Notebook: an antibody Fv against an enoyl-ACP reductase-like protein from Nocardia

The target was an enoyl-ACP reductase-like protein from Nocardia; the sequence used may be only one domain of it. All structures and outcomes below came from computation, and none was measured in a laboratory.

Target sequence: MTTMRGVCEHTEGKHFTVNAIDPGAGLRRAFDGKLFEEVPPFTVLGAQIQAPDLDALHGACTFTGTVGPQQLSMVFDSATRISGHIVPALDREWALAGEGYWRAEF

The binder was an antibody Fv, one heavy-chain and one light-chain variable domain, each numbered sequentially.

Starting design: VH: EVQLVESGGGLVQPGGSLRLSCATSGFTFSKYSMSWVRQAPGKGLVWIGEVKPDGSKANYTPSLKDQFTISRDNAKNTLYLQMNSLRAEDTAVYYCTRSRGEDDHSFDDQLAYWGQGTLVTVSS VL: DIQMTQSPSSLSASVGDRVTITCRASQDIIVFLNWYQQKPGKAPKLLIYYAKKLLSGVPSRFSGSGSGTDFTFTISSLQPEDIATYYCQQDVAYPFTFGQGTKLEIK

Modelled complex:
Amino acid sequence: MTTMRGVCEHTEGKHFTVNAIDPGAGLRRAFDGKLFEEVPPFTVLGAQIQAPDLDALHGACTFTGTVGPQQLSMVFDSATRISGHIVPALDREWALAGEGYWRAEF
Amino acid sequence: EVQLVESGGGLVQPGGSLRLSCATSGFTFSKYSMSWVRQAPGKGLVWIGEVKPDGSKANYTPSLKDQFTISRDNAKNTLYLQMNSLRAEDTAVYYCTRSRGEDDHSFDDQLAYWGQGTLVTVSS
Amino acid sequence: DIQMTQSPSSLSASVGDRVTITCRASQDIIVFLNWYQQKPGKAPKLLIYYAKKLLSGVPSRFSGSGSGTDFTFTISSLQPEDIATYYCQQDVAYPFTFGQGTKLEIK
């Protein structure tokens, strides 16, 4: 089990990103992806990222989940989970689904 | 109310050792990482290091690693800083800090709660 | 280690002025940057985390912005009680490091 802290961003269109860090391990991972359906913009500042191991944060992944009214909850096909409070709050719960890939950063 | 109270500061000769304590209350101590930060008179803030909630690992500013040891006693809700081979440049106010910790996660490393500090003076 | 460089080192301004302090990181820190206020003889106080999020109870005249390597701290209308030294700090990687500080005085 690897747990990281992160930021999730969706500002416009279908673009969705995650930047995950673990200062204790000197680790950084980035996810660059797209949503299958548009949802309102949101950001999570202080996301919890829980992965079964570091290999789950590498390569192509798909994800599903929900966002709103006040929180994000999502899971990747690798069993990585992301959760956290969103800003701004949304008017209702929206379904999330999409794809992209994780990469290591230095 | 979260409270952090440092003690154990004072005058020590160069080459000496000192152990600082930080007594805590108002929160579940064993759920939070704890840190030490110091500030030399008239100077900026220097992060010394932190220790994990269970005490299993501490991380340090590398230049201080051989000189300082951070530990904790969760039964006593107390954080410690062991300082060895002290030099004049170690003269500073030493602060005990706790992370902000939404949902008691150790991953929220913002240093939101600070004690009043304890002064360590290293002088002949 | 990630070096944090603040500008200016000191600053004088009048009550009501807009005050801007900058912080530059030697590496990309995304938004993992905090701002602290320290009044003379007191411990530092966290004002802003994640570059722009105000801690509860912090007056709205304080704000932060930026991402990556360049960050800005702003006081929209300076008040007498804002006399302090201000520090930025990254928490993306150990060791956590502070800027050298900006001393703010009132003219």

The site was a patch of strands and loops on the target. Arg5 and Arg28 gave it positive charge, Val7, Ile21 and Leu45 gave it greasy surface, and Pro23, Gly24 and Gly46 lined its loops. In the starting model the light chain made most of the contacts. Its Asp28 and Asp91 paired with Arg28 and Arg5, while Phe32 lay against Arg5, Gly6 and Ile21. Each variant below was built on the current lead.

1. This variant carried four mutations: methionine in place of heavy-chain Lys57, glutamate in place of heavy-chain Asp109, arginine in place of light-chain Ile30 and histidine in place of light-chain Tyr50. Lys57 had only grazed the target's Gly24, Asp109 had formed a salt bridge with Arg5, Ile30 had covered Asn19 and Arg28, and Tyr50 had sat on Leu45 and Gly46. The variant is expected to be a far weaker binder, and the lead stayed. The model no longer settled on one way of docking. Arginine at position 30 probably clashed in charge with the target's Arg28, though the four mutations cannot be separated.

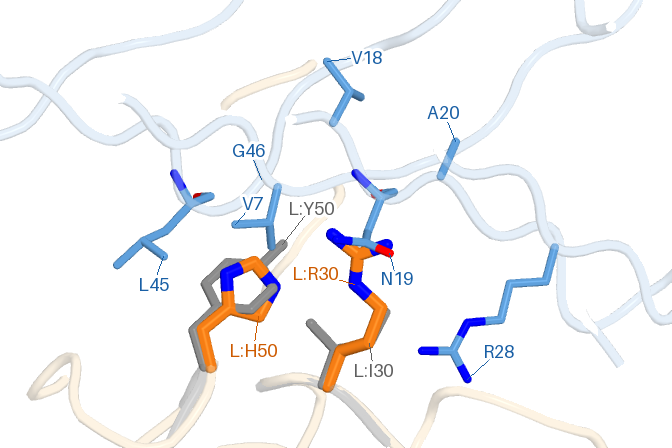
Arginine in place of light-chain Ile30 and histidine in place of Tyr50, laid onto the earlier pose, with the target's Asn19, Arg28, Leu45 and Gly46 among those drawn (old side chains gray, new orange, target blue). These views use one predicted model apiece and draw its polar contacts as dashes; some don't hold up in repeat predictions, and the text doesn't count them.

2. Leucine replaced light-chain Val31, which had rested on the target's Val7, and phenylalanine replaced light-chain Ala93, which had just reached Pro23. This too is expected to be a much weaker binder, so the lead was kept. No dependable docked arrangement emerged. Both new side chains were larger, and crowding is a likely cause, most of all at position 93.

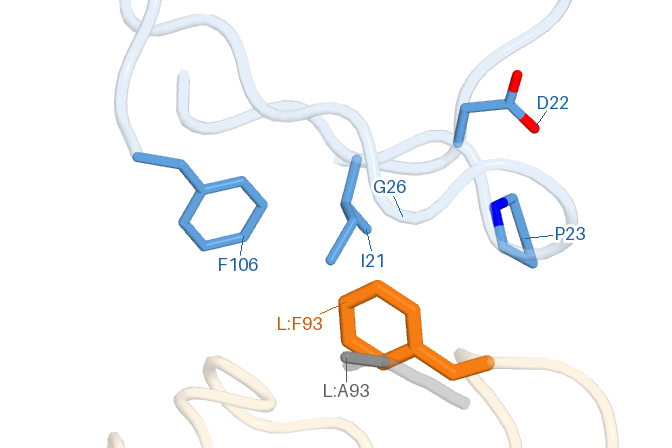
Phenylalanine in place of light-chain Ala93, with the target's Ile21, Pro23 and Gly26 among those drawn.

3. Here methionine replaced heavy-chain Phe107, serine replaced heavy-chain Asp108, threonine replaced light-chain Val92 and leucine replaced light-chain Phe96. The old residues had touched, in turn, the target's Thr3, Arg5 (only lightly), Ile21 and Pro23. A far weaker binder is expected, and nothing was carried forward. The binding mode became uncertain. Two aromatic rings and a negative charge had gone, which may have cost contact, but no single mutation can be blamed.

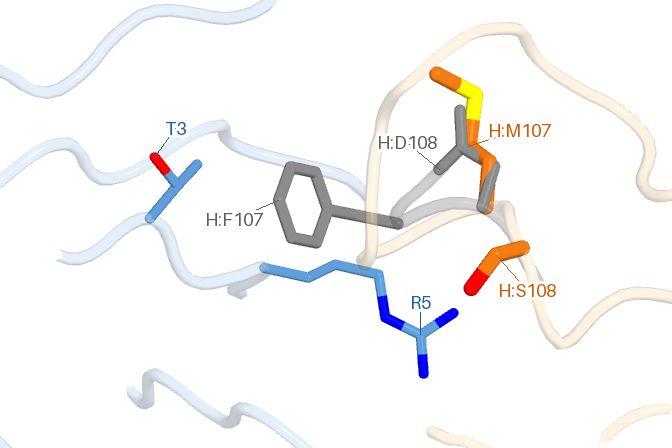
Methionine in place of heavy-chain Phe107 and serine in place of Asp108, laid onto the earlier pose, with the target's Thr3 and Arg5.

4. Serine replaced heavy-chain His105, which had no steady contact. Glutamine replaced light-chain Asp28, which had held the target's Arg28 through a salt bridge and a backbone hydrogen bond, and tyrosine replaced light-chain Val92, which had lain on Ile21. The variant is expected to be a stronger binder, and all three mutations entered the current lead. Gln28 and Ser105 made no steady contact, but Tyr92 covered Ile21 and Arg28 and hydrogen-bonded to Arg28. Elsewhere, heavy-chain Phe107 reached Gln48 and light-chain Tyr50 hydrogen-bonded to Arg5. The larger, partly polar tyrosine may have made up for the lost salt bridge.

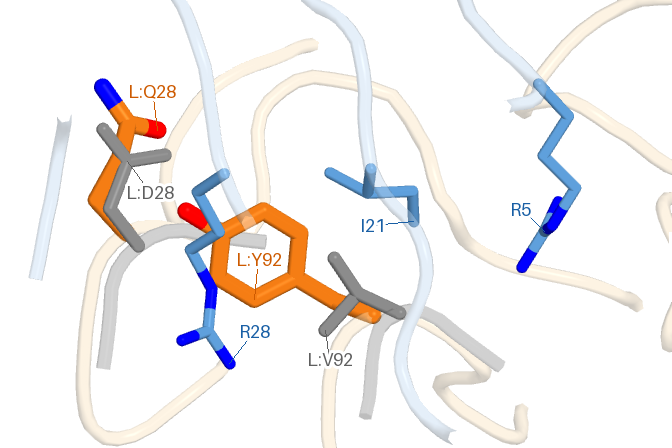
Tyrosine in place of light-chain Val92 and glutamine in place of Asp28, with the target's Arg5, Ile21 and Arg28.

5. Isoleucine replaced heavy-chain Ser105, still free of the target, and arginine replaced light-chain Lys52, which had leaned on the target's Leu45. Again a stronger binder is expected, and both mutations were kept. Ile105 now met Gln48, while Arg52 held the old contact with Leu45. A plausible reason is that isoleucine offered greasy surface where serine had offered almost none.

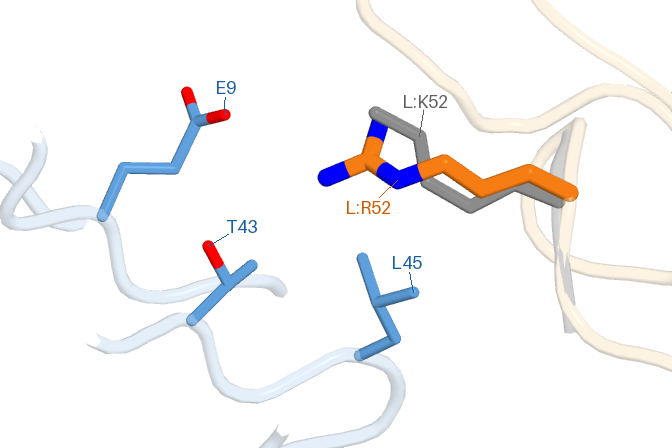
Arginine in place of light-chain Lys52, with the target's Glu9, Thr43 and Leu45.

6. Glutamate replaced heavy-chain Asp108, which had come only just within reach of the target's Arg5, and leucine replaced light-chain Ile30, which had rested on Asn19. The variant is expected to be a far weaker binder, and the lead did not change. Its docking could not be modelled with confidence. Both swaps were chemically mild, and the contacts do not explain so large a fall.

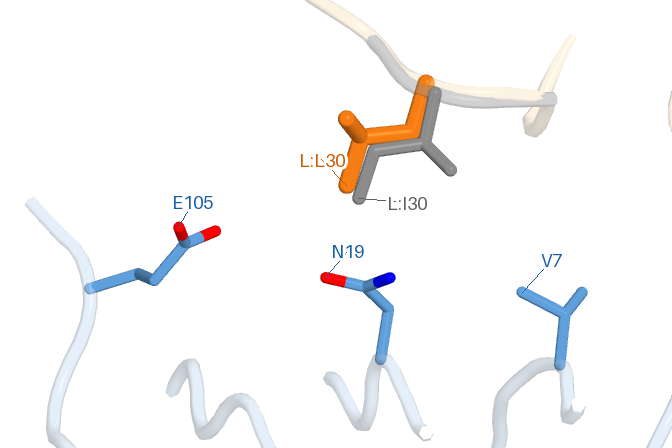
Leucine in place of light-chain Ile30, laid onto the earlier pose, with the target's Val7, Asn19 and Glu105.

7. Tyrosine replaced heavy-chain Phe107, which had touched the target's Thr3; aspartate replaced light-chain Gln28, which had touched nothing steadily; and leucine replaced light-chain Ile30, which had rested on Asn19. Much weaker binding is expected, so the lead stood. The binder moved on the target. Tyr107 met Arg5 and Gln48, Asp28 regained a salt bridge with Arg28, Leu30 moved to Arg28, and Phe32 gained Val7. In exchange, Val31 and Tyr50 left Val7, and Tyr50 lost its hydrogen bond to Arg5. The restored charge pair apparently did not repay those losses.

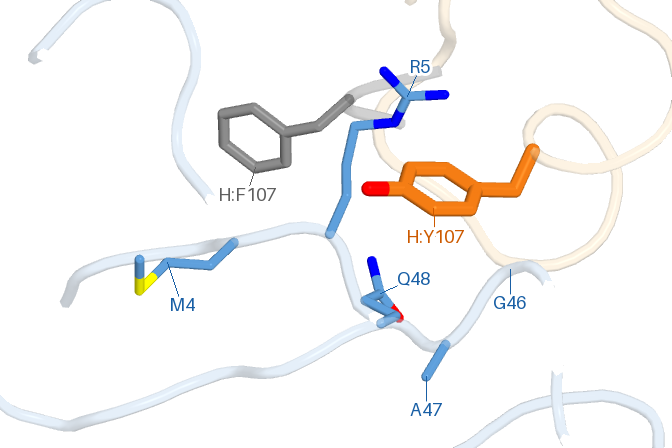
Tyrosine in place of heavy-chain Phe107, with the old binder laid onto the new pose and the target's Arg5, Gly46 and Gln48 among those drawn.

8. Proline replaced heavy-chain Asp104, which had no steady contact. In the light chain, leucine replaced Ile30 (on the target's Asn19), serine replaced Tyr92 (on Ile21 and Arg28) and valine replaced Ala93 (close to Pro23 and Arg28, but only just). The result is expected to be a stronger binder, and all four mutations joined the lead. The pose shifted. Pro104 met Gln48, Leu30 covered Asn19, Ala20 and Ile21, and Val93 reached Ile21 and Gly26, while Ser92 only skimmed Ile21 and Pro23. Heavy-chain Ile105 gained Gln71 and Gly84, and Gln28 lay on Arg28. Heavy-chain Asp109 left Arg5, and Tyr50 lost Val7 and its hydrogen bond to Arg5. More greasy contact around Ile21 probably helped, though the mutations came together.

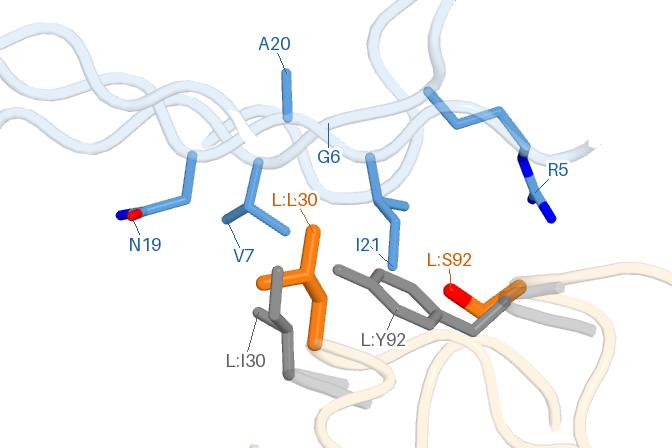
Leucine in place of light-chain Ile30 and serine in place of Tyr92, with the old binder laid onto the new pose and the target's Asn19, Ala20 and Ile21 among those drawn.

9. Asparagine replaced heavy-chain Pro104, which had met the target's Gln48, and glutamate replaced light-chain Phe32, which had covered Arg5, Gly6 and Ile21. This is expected to be a far weaker binder; the lead remained. The predicted placement fell apart. Swapping an aromatic ring for a charged chain beside Ile21 may well have hurt, but the two mutations were not tested apart.

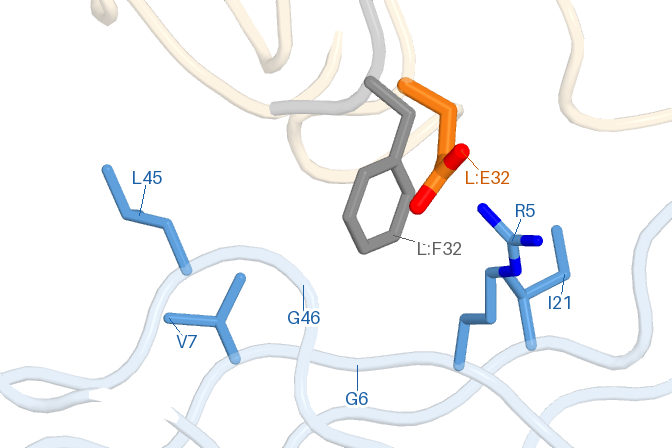
Glutamate in place of light-chain Phe32, with the target's Arg5, Gly6, Val7 and Ile21 among those drawn.

10. Asparagine replaced heavy-chain Arg100, whose positive charge had sat near the target's Arg5. Glycine replaced light-chain Tyr50, which had rested on Leu45 and Gly46, and leucine replaced light-chain Lys53, which had grazed His85 and Val87. The variant is expected to be a weaker binder and was set aside. Asn100 and Gly50 touched nothing steadily, while Leu53 found Thr43 and Leu45. The pose moved, and Ile105 lost Gly84. Glycine has no side chain to replace tyrosine's contacts, a likely part of the cost.

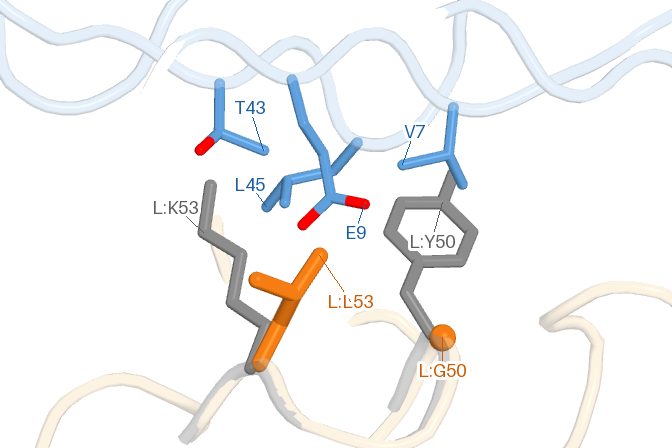
Leucine in place of light-chain Lys53 and glycine in place of Tyr50, with the old binder laid onto the new pose and the target's Val7, Glu9, Thr43 and Leu45.

11. Isoleucine replaced heavy-chain Pro104 (on the target's Gln48), leucine replaced light-chain Tyr50 (on Leu45 and Gly46) and alanine replaced light-chain Ser92 (near Ile21 and Pro23). Binding is expected to be about as strong as before, and the lead was left unchanged. Ile104 lost its contact, Leu50 kept both of Tyr50's, and Ala92 settled on Ile21. Leucine's greasy side chain seems to have been an adequate stand-in for tyrosine.

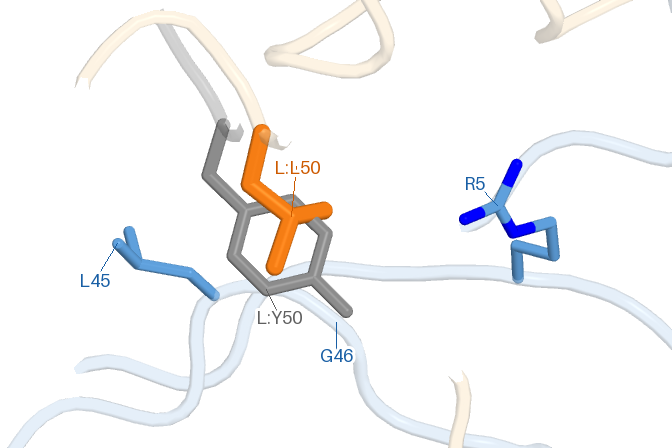
Leucine in place of light-chain Tyr50, with the target's Arg5, Leu45 and Gly46.

12. Four light-chain residues changed: proline replaced Tyr50 (on the target's Leu45 and Gly46), tyrosine replaced Asp91 (joined to Arg5 by a salt bridge and a backbone hydrogen bond), methionine replaced Val93 (on Ile21 and Gly26) and glutamine replaced Tyr94 (on Pro23, with a backbone-to-backbone hydrogen bond). A weaker binder is expected, and none was adopted. Pro50 met Val7 and Leu45, Tyr91 met Ile21, and Met93 met Gly26 and Arg28. Gln94 kept the backbone bond and touched Pro23 and Gly24. The pose shifted, and heavy-chain Ile105 lost Gln71 and Gly84. Losing the negative charge opposite Arg5 was probably costly.

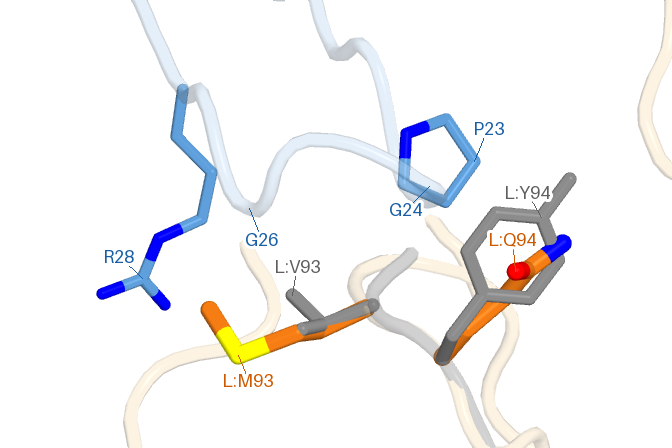
Methionine in place of light-chain Val93 and glutamine in place of Tyr94, with the old binder laid onto the new pose and the target's Pro23, Gly24, Gly26 and Arg28.

13. Arginine replaced heavy-chain Gly101 and tyrosine replaced heavy-chain Phe107; in the current lead neither old residue held a steady contact. The variant is expected to bind about equally well, and the lead was retained. Neither new side chain found a steady contact either, which fits the lack of change.

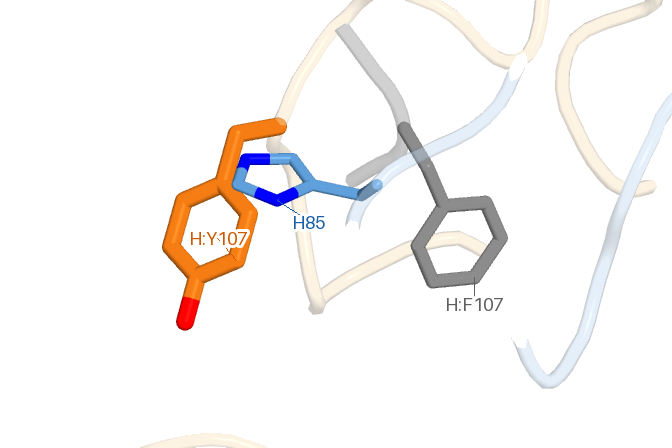
Tyrosine in place of heavy-chain Phe107, with the old binder laid onto the new pose and the target's His85.

14. Asparagine replaced heavy-chain Ile105, which had covered the target's Gln71, Ser83 and Gly84. Phenylalanine replaced light-chain Arg52, lightly placed near Thr43 and Leu45, and tryptophan replaced light-chain Ser92, at the edge of Ile21 and Pro23. It is expected to be a far weaker binder, and the lead held. No trustworthy pose was found. Tryptophan is far bulkier than serine and may not have fitted, but the other mutations may share the blame.

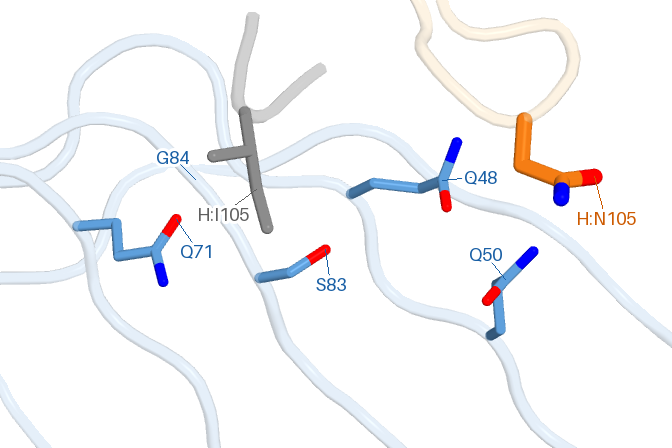
Asparagine in place of heavy-chain Ile105, laid onto the earlier pose, with the target's Gln48, Gln71, Ser83 and Gly84 among those drawn.

15. Tyrosine replaced heavy-chain Arg100, near the target's Arg5, and arginine replaced both light-chain Leu30, which had covered Asn19, Ala20 and Ile21, and light-chain Ser92, which had skirted Ile21 and Pro23. Far weaker binding is expected, and the lead was not replaced. The modelled complex lost its definition. Two added positive charges on a face that already held Arg5 and Arg28 were a likely burden.

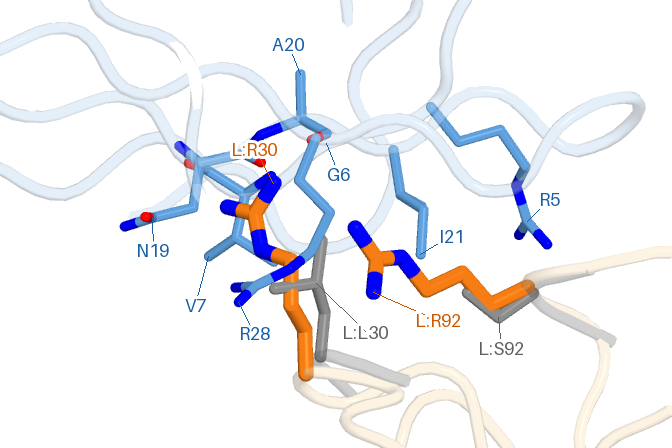
Arginine in place of light-chain Leu30 and Ser92, laid onto the earlier pose, with the target's Arg5, Asn19, Ile21 and Arg28 among those drawn.

16. Methionine replaced heavy-chain Asp109, which no longer had a steady contact, and leucine replaced light-chain Lys53, near the target's His85 and Val87. The variant is expected to be neither stronger nor weaker, and the lead stayed in place. Met109 touched nothing steadily and Leu53 met Leu45, while heavy-chain Ile105 lost Gln71 and Gly84. The greasy contact gained may have offset those lost.

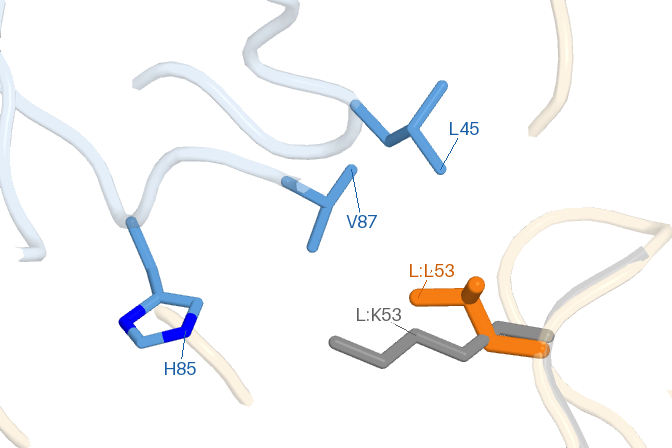
Leucine in place of light-chain Lys53, with the target's Leu45, His85 and Val87.

17. Three light-chain mutations came together: threonine in place of Leu30 (on the target's Asn19, Ala20 and Ile21), glutamine in place of Asp91 (paired with Arg5) and methionine in place of Ser92 (beside Ile21 and Pro23). The variant is expected to be a much weaker binder, and the lead was preserved. The model gave no reliable docking. Glutamine carries no charge, so the salt bridge to Arg5 could not form, a probable factor among the three.

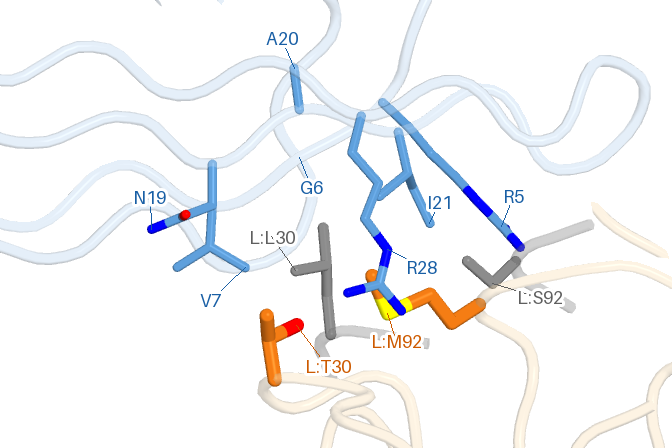
Threonine in place of light-chain Leu30 and methionine in place of Ser92, with the target's Asn19, Ala20, Ile21 and Arg28 among those drawn.

18. Valine replaced heavy-chain Ile105 (on the target's Gln71, Ser83 and Gly84), leucine replaced light-chain Tyr50 (on Leu45 and Gly46) and isoleucine replaced light-chain Val93 (on Ile21 and Gly26). It is expected to be a weaker binder, and the lead was unchanged. Leu50 and Ile93 kept the old contacts, but Val105 lost all of its own. The shorter valine perhaps fell short of the target.

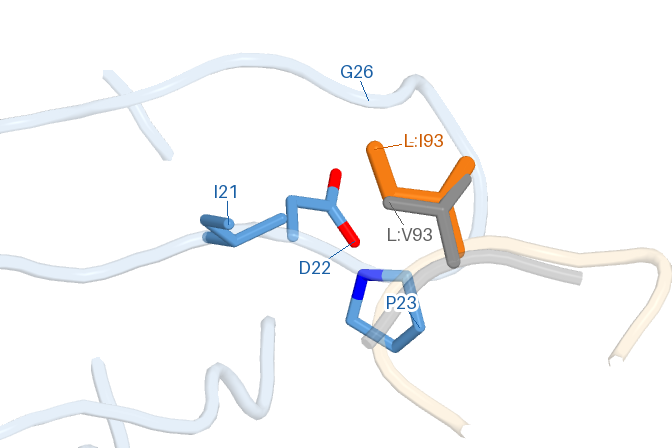
Isoleucine in place of light-chain Val93, with the target's Ile21, Asp22, Pro23 and Gly26.

The best design overall was the lead set by variant 8. It is expected to be a far stronger binder than the starting design, from which it differed by proline at heavy-chain 104, isoleucine at heavy-chain 105, and, in the light chain, glutamine at 28, leucine at 30, arginine at 52, serine at 92 and valine at 93.

Best design: VH: EVQLVESGGGLVQPGGSLRLSCATSGFTFSKYSMSWVRQAPGKGLVWIGEVKPDGSKANYTPSLKDQFTISRDNAKNTLYLQMNSLRAEDTAVYYCTRSRGEDPISFDDQLAYWGQGTLVTVSS VL: DIQMTQSPSSLSASVGDRVTITCRASQQILVFLNWYQQKPGKAPKLLIYYARKLLSGVPSRFSGSGSGTDFTFTISSLQPEDIATYYCQQDSVYPFTFGQGTKLEIK

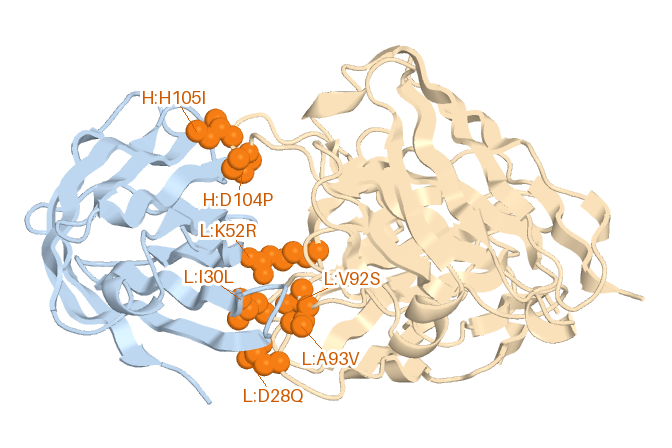
The whole final complex, with the target in pale blue, the binder in pale orange and the side chains that differ from the start as orange spheres.

What this target wanted from a binder, as far as the predictions show, was a greasy light-chain surface with one well-placed negative charge. They favored aspartate at light-chain 91, opposite the target's Arg5; both variants without it were expected to be weaker. At light-chain 50 they favored tyrosine, or leucine, over Leu45 and Gly46, whereas glycine, proline and histidine appeared only in weaker variants. Phenylalanine at light-chain 32 covered Arg5, Gly6 and Ile21, and its one tested replacement, glutamate, came with a large fall.

Around Ile21, they favored leucine at light-chain 30 and valine at 93. Leucine's benefit depended on its setting, since it also appeared in two much weaker variants. Phenylalanine and methionine at 93 came only with losses. At light-chain 92, serine or alanine sufficed in the final pose, though tyrosine had suited an earlier one. On the heavy chain, isoleucine at 105 was favored against Gln71, Ser83 and Gly84, while positions 101, 107 and 109 tolerated change once they were clear of the target.

The predictions advised against arginine at light-chain 30, near Arg28, against bulky side chains at 92 in the final pose, and against giving up the charge at 91. Most mutations were tested in groups, so these remain leanings rather than proven rules.